Antibody Fv variants against an XRE family transcriptional regulator

The target was an XRE family transcriptional regulator from Bacillota, or possibly one domain of it.

Target sequence: MITLRIAELLEEKNLTRYWLAQQTGIKYQTIDGYYKNKIVRYDSYILDKICHALHCTPAELFYYDDEES

Starting Fv: VH: QVQLVQSGAEVKKPGSSVKVSCKASGGSFDKYFISWVRQAPGQGLEYLGEVDAGYDDTNYNKKFKGRVTITADKSTSTAYMELSSLRSEDTAVYYCARGIPFDDDDDDGFAYWGQGTMVTVSS VL: DVVMTQSPLSLPVTLGQPASISCRSSQSLLNLNGENYLNWFQQRPGQSPRRLIYKVSNRDSGVPDRFSGSGSGTDFTLKISRVEAEDVGVYYCMQNLALIITFGQGTKLEIK

The predicted pose of the binder on its target:
């Protein structure tokens, strides 16, 4: 399963979803959807802004759990 | 119309705590942050922190670390700010304000303020 | 913390004349989407603060068009084209881009 590590990265940096929304200019509800891993289509623009705000790479942002299904 | 109604004035002794309430009406309580700002007599505005009533998330100004607790009760549409270990320099008017709306694009926060609650700390 | 510095701190103005208030931030208020998170508030004597302008130049509903805001990055200005008696009060700039919200010191506007 592919997921995003936004919650972990925000916690590590003592930051909030609100802060991320303000920094990126992306609506809070959209940030929250990415944060909770409730999305199935990833927008490259949104991912780019999140990576810039968190000073991370896509490799640091994504987590892949290779499970059989 | 959005309204924020705060609890009444308090007189407190040093070392005690105060808890100020802020009841919101005229909108979805869980779609806004409730922020707390204070103003000492003759002084400027100072941010204390905020609570996301819908997501139960908080942020605190590190200046008040360990002394301020901000909570929200969705069932009563009421936010609370508690300040402990009061000192004379905590004498101020405490305001609540509505933070960022989740459902209105580009509407920035702090458009709506409570009437203020005077907290006086004296022996 | 982002330090917000206003000038002047005291602003006596003749009725009907223009007024200008400067606000500088210690860090850029420009986000990754090109928006500046700088806001202006008015506090009349004995009242709660009232938001006048958000994101630099957007007037709130009910704010007279004699109020305007401008600037970008670290330098911002509030202008009143013709000061009226009801404009007496203290004006604050505020940033809400950083994790901790901060205000300027305030500018007291008085009619001389």
């Amino acid at each position: 399963m592919i997921t995003l590590r936004i919650a972990e990265l925000l916690e590590e940096k003592n930051l909030t979803r609100y802060w991320l929304a303000q920094q990126t200019g992306i609506k809070y509800q959209t940030i929250d959807g990415y944060y909770k891993n409730k999305i199935v289509r990833y927008d490259s623009y949104i991912l780019d802004k999140i990576c810039h705000a968190l000073h991370c790479t896509p490799a640091e942002l994504f987590y892949y759990d290779d499970e059989e299904s | 119309q959005v309204q924020l109604v705060q609890s009444g004035a308090e007189v407190k002794k040093p070392g005690s705590s105060v808890k100020v309430s802020c009841k919101a009406s005229g909108g979805s309580f869980d779609k806004y942050f409730i922020s707390w700002v204070r103003q000492a007599p003759g002084q400027g505005l100072e941010y204390l922190g905020e609570v996301d009533a819908g997501y139960d998330d908080t942020n605190y100004n590190k200046k008040f670390k360990g002394r301020v607790t901000i909570t929200a009760d969705k069932s009563t549409s009421t936010a609370y700010m508690e300040l402990s270990s009061l000192r004379s320099e905590d004498t101020a008017v405490y305001y609540c304000a509505r933070g960022i709306p989740f459902d209105d694009d580009d509407d920035d926060g702090f458009a709506y303020w409570g009437q203020g609650t005077m907290v006086t700390v004296s022996s | 913390d982002v330090v917000m510095t206003q000038s002047p701190l005291s602003l006596p103005v003749t009725l009907g004349q223009p007024a200008s208030i400067s606000c500088r931030s210690s860090q850029s208020l420009l986000n990754l989407n090109g928006e500046n998170y700088l806001n202006w508030f008015q506090q009349r004597p004995g009242q709660s603060p009232r938001r006048l302008i958000y994101k630099v130049s957007n007037r709130d509903s009910g704010v007279p068009d004699r109020f305007s805001g401008s600037g970008s990055g670290t330098d911002f200005t509030l202008k009143i084209s013709r000061v009226e008696a009801e404009d007496v009060g203290v004006y604050y700039c505020m940033q809400n881009l950083a994790l901790i919200i901060t205000f300027g010191q305030g500018t007291k506007l008085e009619i001389k």

The site was largely helical, taking in target Arg17, Tyr18, Trp19, Gln22, Gln23, Tyr28 and Gln29, the loop residues Thr16 and Lys27, and a patch formed by Tyr45, Lys49, His52 and Ala53. Numbering ran sequentially along each chain and followed no antibody scheme. All structures and binding effects were computed, and no design was made or measured.

Each design was compared with the reference, meaning the best design up to that point, initially the starting Fv.

The first design carried A98L in VL CDR3, where the alanine only grazed target Trp19. It ranked far worse than the reference and was dropped. No reliable pose emerged, so the cause was uncertain, but the loop may have lacked room for a larger side chain.

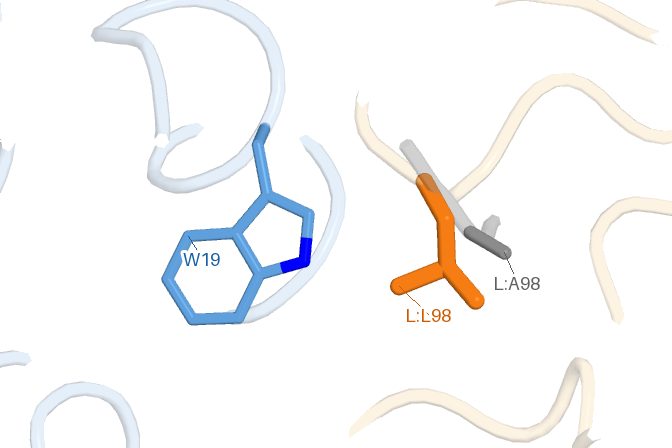
VL A98L beside target Trp19, with the old side chain in gray, the new one in orange and the target in blue. The close-ups each come from a single predicted structure, whose polar contacts are dashed; a bond that most other predictions lack is treated as absent in the text.

D105Q neutralized a VH CDR3 aspartate that lay against target Lys27 and formed a salt bridge with it. The design ranked about level with the reference, which stayed in place. Gln105 kept the packing without the charge pair, and VH Tyr55 picked up contact with target Arg17. The salt bridge apparently contributed little net benefit.

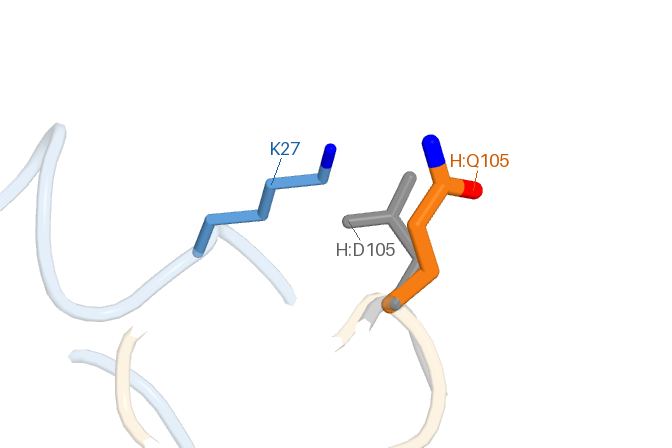
VH D105Q with target Lys27.

In VL CDR1, N33R replaced an asparagine that hydrogen-bonded to target Tyr45. This mutation was expected to reduce affinity and was not kept. The complex could not be modelled with confidence. Arginine may have been too long to reproduce the bond, or its charge unwelcome near target Lys49.

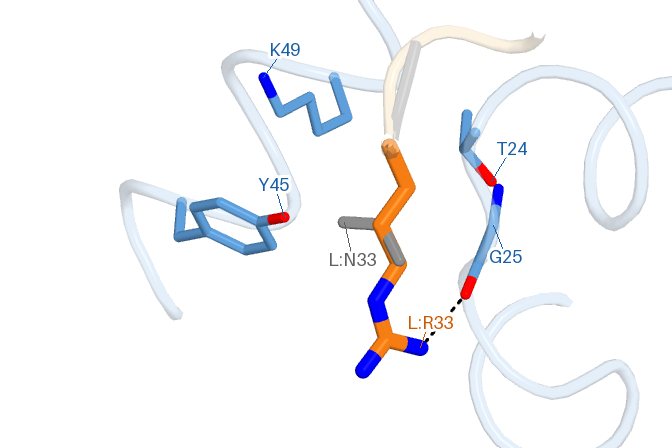
VL N33R with target Thr24, Gly25, Tyr45 and Lys49.

F102Q exchanged the VH CDR3 ring resting on target Tyr28 for an amide. The ranking hardly moved, and the reference was retained. Gln102 still leaned on Tyr28 and made a main-chain hydrogen bond to the backbone of target Gln29, which VH Asp103 now also touched. An aromatic ring therefore seemed dispensable here.

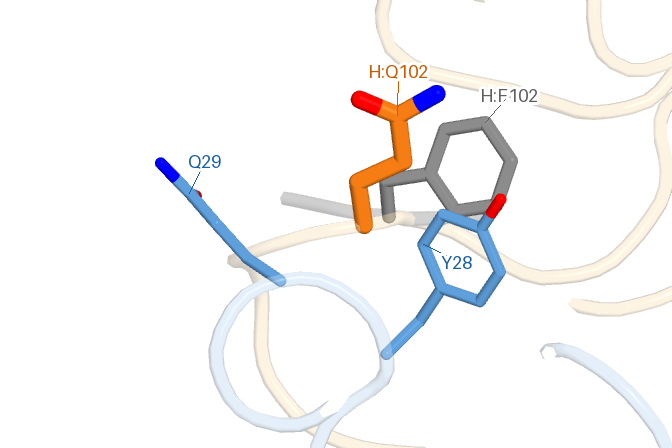
VH F102Q beside target Tyr28 and Gln29.

N31T altered VL CDR1 where the asparagine hydrogen-bonded to the backbone of target Gln22 and sat against Gln23. The design scored far below the reference and was set aside. It gave no dependable pose. Threonine is polar too, but its shorter, branched side chain probably could not supply the same hydrogen-bond geometry.

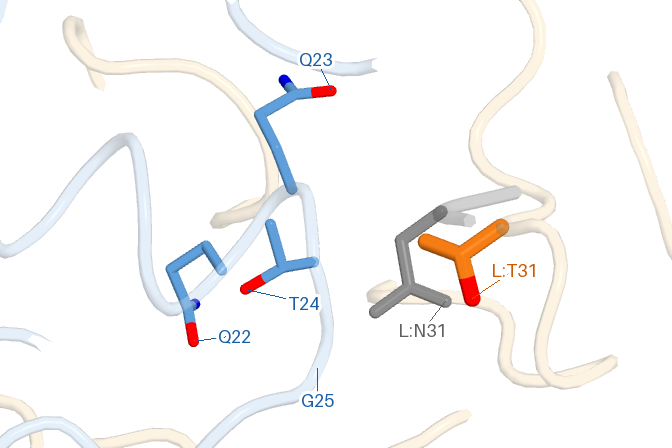
VL N31T laid onto the earlier design's pose, with target Gln22, Gln23, Thr24 and Gly25.

L32W enlarged the neighbouring VL leucine, which contacted target Gln23, Thr24, His52 and Ala53, while its backbone hydrogen-bonded to Lys49 and to the main chain of Gln23. The design underperformed in silico, so leucine stayed. With the binding mode unresolved, one plausible reading was that the indole crowded a snug site and disturbed those backbone bonds.

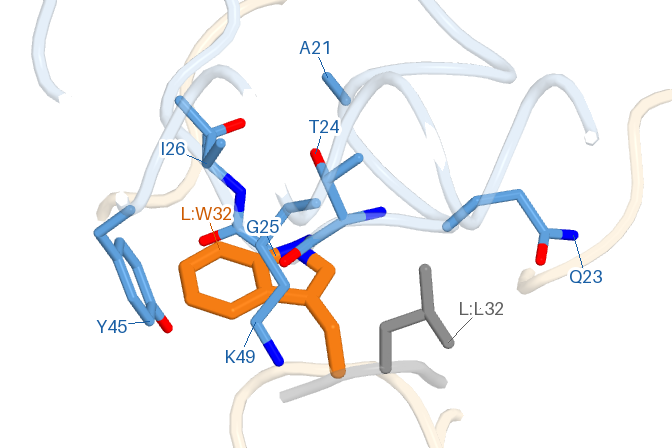
VL L32W laid onto the earlier design's pose, with target Ala21, Gln23, Thr24, Gly25, Ile26, Tyr45 and Lys49.

I100L moved the branch point of a VH CDR3 side chain that touched target Tyr18. It scored on a par with the reference and was not adopted. Leu100 reached target Gln22 and Tyr28 as well as Tyr18, yet the wider contact brought no evident advantage. Either aliphatic shape appeared adequate on this partly aromatic surface.

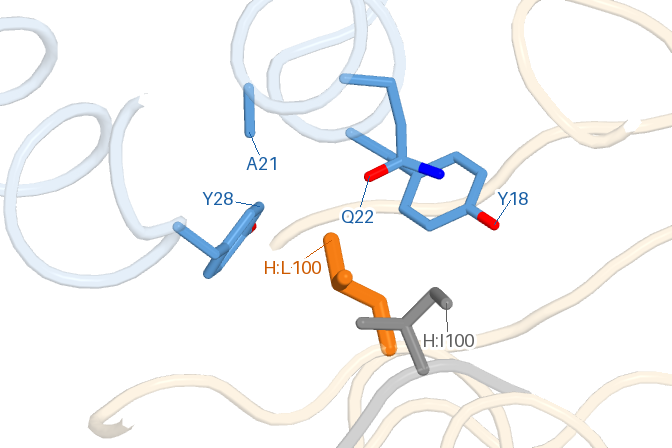
VH I100L among target Tyr18, Ala21, Gln22 and Tyr28.

In VL CDR3, L99N put a polar residue where leucine lay on target Trp19. Predicted affinity was essentially unchanged, and the reference stood. Asn99 instead contacted target Leu15 and hydrogen-bonded to the backbone of Asn14, while VH Asp57 gained packing against target Arg17 and a hydrogen bond to Tyr28. These interactions may have offset the lost hydrophobic contact.

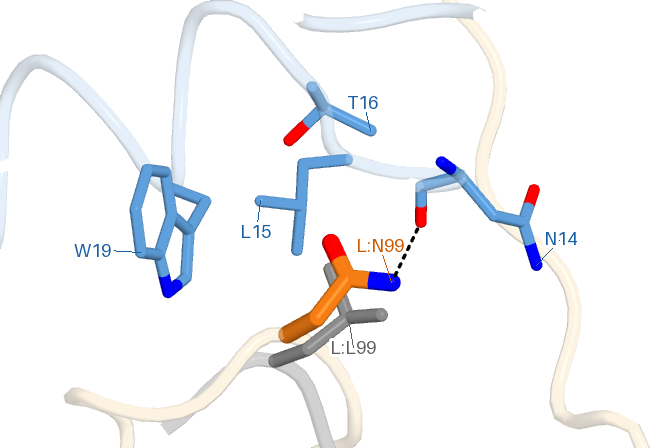
VL L99N with target Asn14, Leu15, Thr16 and Trp19.

Y37L removed a VL CDR1 tyrosine that both pressed against target Gln22 and hydrogen-bonded to it. The design ranked far better and became the reference. Leu37 kept the packing without the hydrogen bond, and VL Leu97 lost its own contact with Gln22, so the contacts alone did not explain the gain. Perhaps the tyrosine had crowded the glutamine and the smaller leucine let it settle more comfortably.

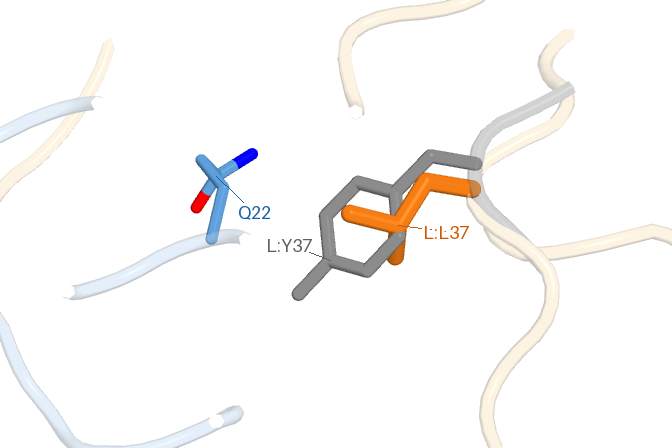
VL Y37L beside target Gln22.

On the Y37L background, D57E lengthened a VH CDR2 aspartate that lay against target Arg17 in a salt bridge. The design ranked no differently to speak of, and aspartate was retained. Glu57 preserved both interactions, reached target Thr16 and hydrogen-bonded to the Arg17 backbone, while VH Asp105 lost its salt bridge to target Lys27. The cost of ordering a longer side chain may have cancelled the added contacts.

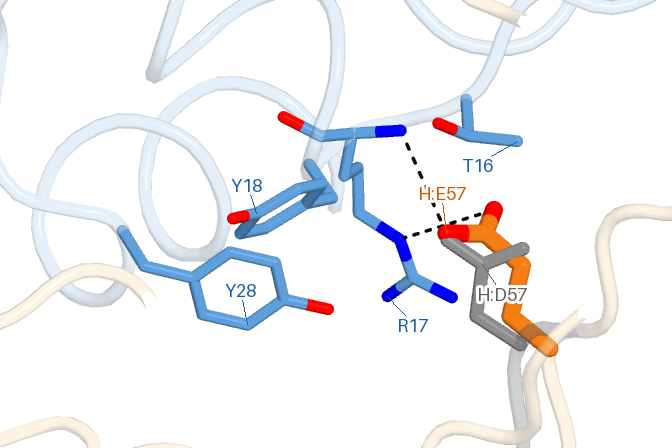
VH D57E with target Thr16, Arg17, Tyr18 and Tyr28.

A98P placed proline at the VL CDR3 alanine that brushed target Trp19. A large reduction in affinity was expected, and the mutation was discarded. As with leucine, no trustworthy pose was obtained. Both results suggested that the loop depended on a small residue here, with proline additionally restricting the backbone and removing its amide hydrogen.

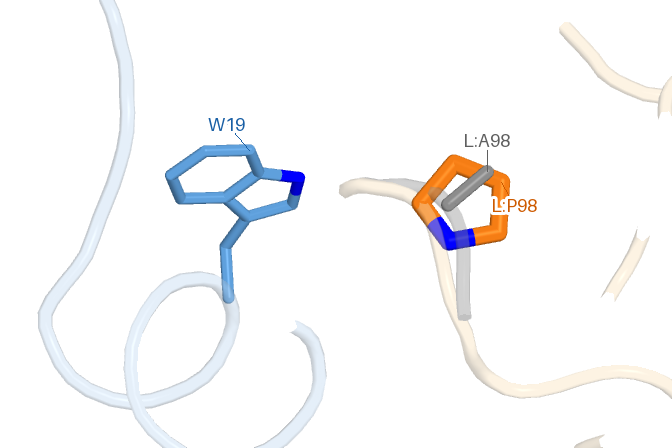
VL A98P beside target Trp19.

D52A trimmed a VH CDR2 aspartate that hydrogen-bonded to target Tyr28. The design outperformed the reference in silico and replaced it. Ala52 made only glancing contact with Tyr28, which now hydrogen-bonded to VH Asp57, and VH Tyr55 lost touch with target Lys36. Removing a carboxylate may have lowered the cost of shedding water at the interface while another residue satisfied the tyrosine.

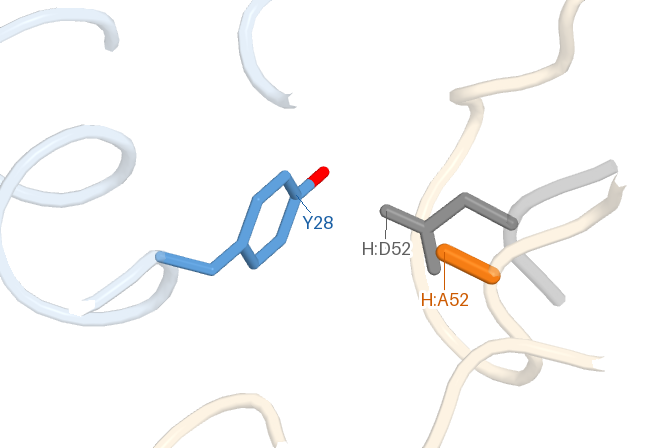
VH D52A with target Tyr28.

With Y37L and D52A in place, E50W substituted an indole for the VH CDR2 glutamate lying against target Tyr18. This design ranked higher and was carried forward as the reference. Trp50 covered target Thr16 as well as Tyr18, and VH Tyr55 gained a hydrogen bond to target Gln29. A broad, neutral ring probably suited this surface better than a partly buried charge.

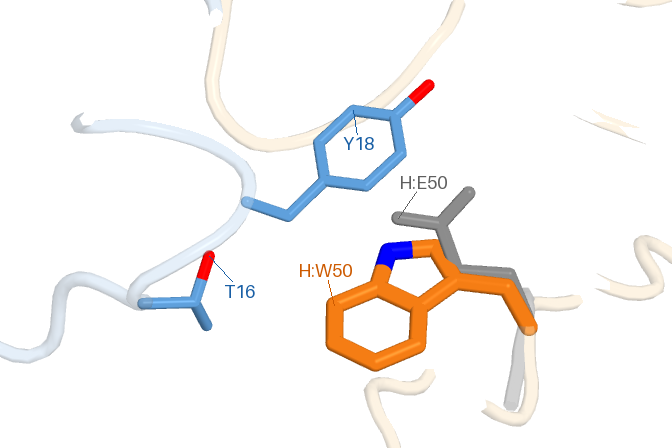
VH E50W beside target Thr16 and Tyr18.

N31H introduced an imidazole at the VL asparagine that touched target Gln23 and bonded to the Gln22 backbone. The design ranked far lower, leaving the reference unchanged. His31 lost both interactions and merely skimmed Gln22, and the Fv moved on the target. VH Ala52 and Asp57 gained packing against target Tyr28, as did VH Asp103 against target Lys27. However, VH Ile100 left target Gln22, and hydrogen bonds were lost from VH Tyr55 to target Gln29 and between the backbones of VH Phe102 and target Tyr28. Taken with N31T, this suggested that the asparagine's precise fit helped set the whole binding orientation.

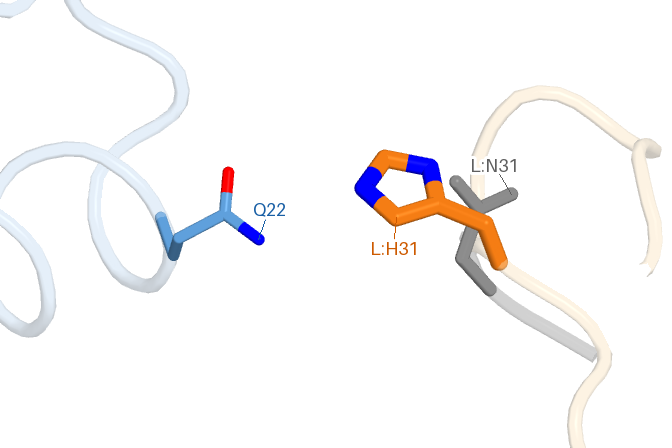
VL N31H with target Gln22, the old binder laid onto the new pose.

G54K added a long, charged side chain at a VH CDR2 glycine that had no persistent target contact. It scored about the same as the reference and was not taken up. Lys54 scarcely reached target Gln29, while VH Tyr55 gained packing there. The lysine probably remained mostly in solvent.

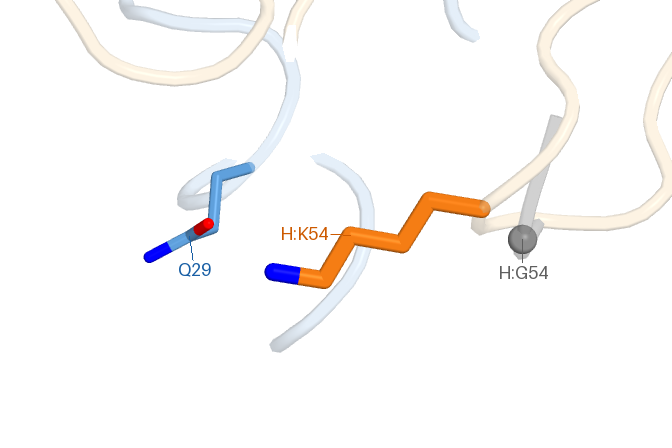
VH G54K beside target Gln29.

The best design overall was VL Y37L + VH D52A + VH E50W. It ranked far better than the starting Fv, and its interface was predicted with confidence.

Final Fv: VH: QVQLVQSGAEVKKPGSSVKVSCKASGGSFDKYFISWVRQAPGQGLEYLGWVAAGYDDTNYNKKFKGRVTITADKSTSTAYMELSSLRSEDTAVYYCARGIPFDDDDDDGFAYWGQGTMVTVSS VL: DVVMTQSPLSLPVTLGQPASISCRSSQSLLNLNGENLLNWFQQRPGQSPRRLIYKVSNRDSGVPDRFSGSGSGTDFTLKISRVEAEDVGVYYCMQNLALIITFGQGTKLEIK

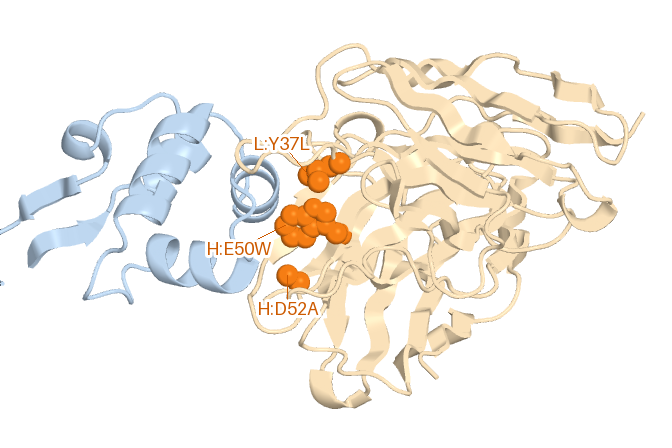
The final complex, with the target in pale blue, the binder in pale orange and the side chains that differ from the start as orange spheres.

On the VL side, the predictions favored a close fit around target Gln22 and Gln23. This meant Asn31 for its bond to the target backbone, Leu32 against target Thr24, His52 and Ala53, Asn33 facing target Tyr45, and leucine over tyrosine at VL position 37. The backbones of VL Asn96 and Leu97 also bonded to these glutamines, and the adjacent Ala98 was best left small despite its slight contact.

On the VH side, they favored aromatic and aliphatic cover for target Tyr18 and Tyr28, supplied by Phe33, Trp50, Tyr55 and Ile100, with a small neutral residue at position 52. Either acid served at VH position 57 opposite target Arg17. VH positions 54, 100, 102 and 105 and VL position 99 tolerated the alternatives tried.

The predictions argued against acids at VH positions 50 and 52, against replacing VL Asn31 or Ala98, and against bulky residues at VL positions 32 and 33. Added contacts did not reliably raise the ranking, and giving up a hydrogen bond was sometimes favored, apparently when the replacement better suited the space and polarity of the site.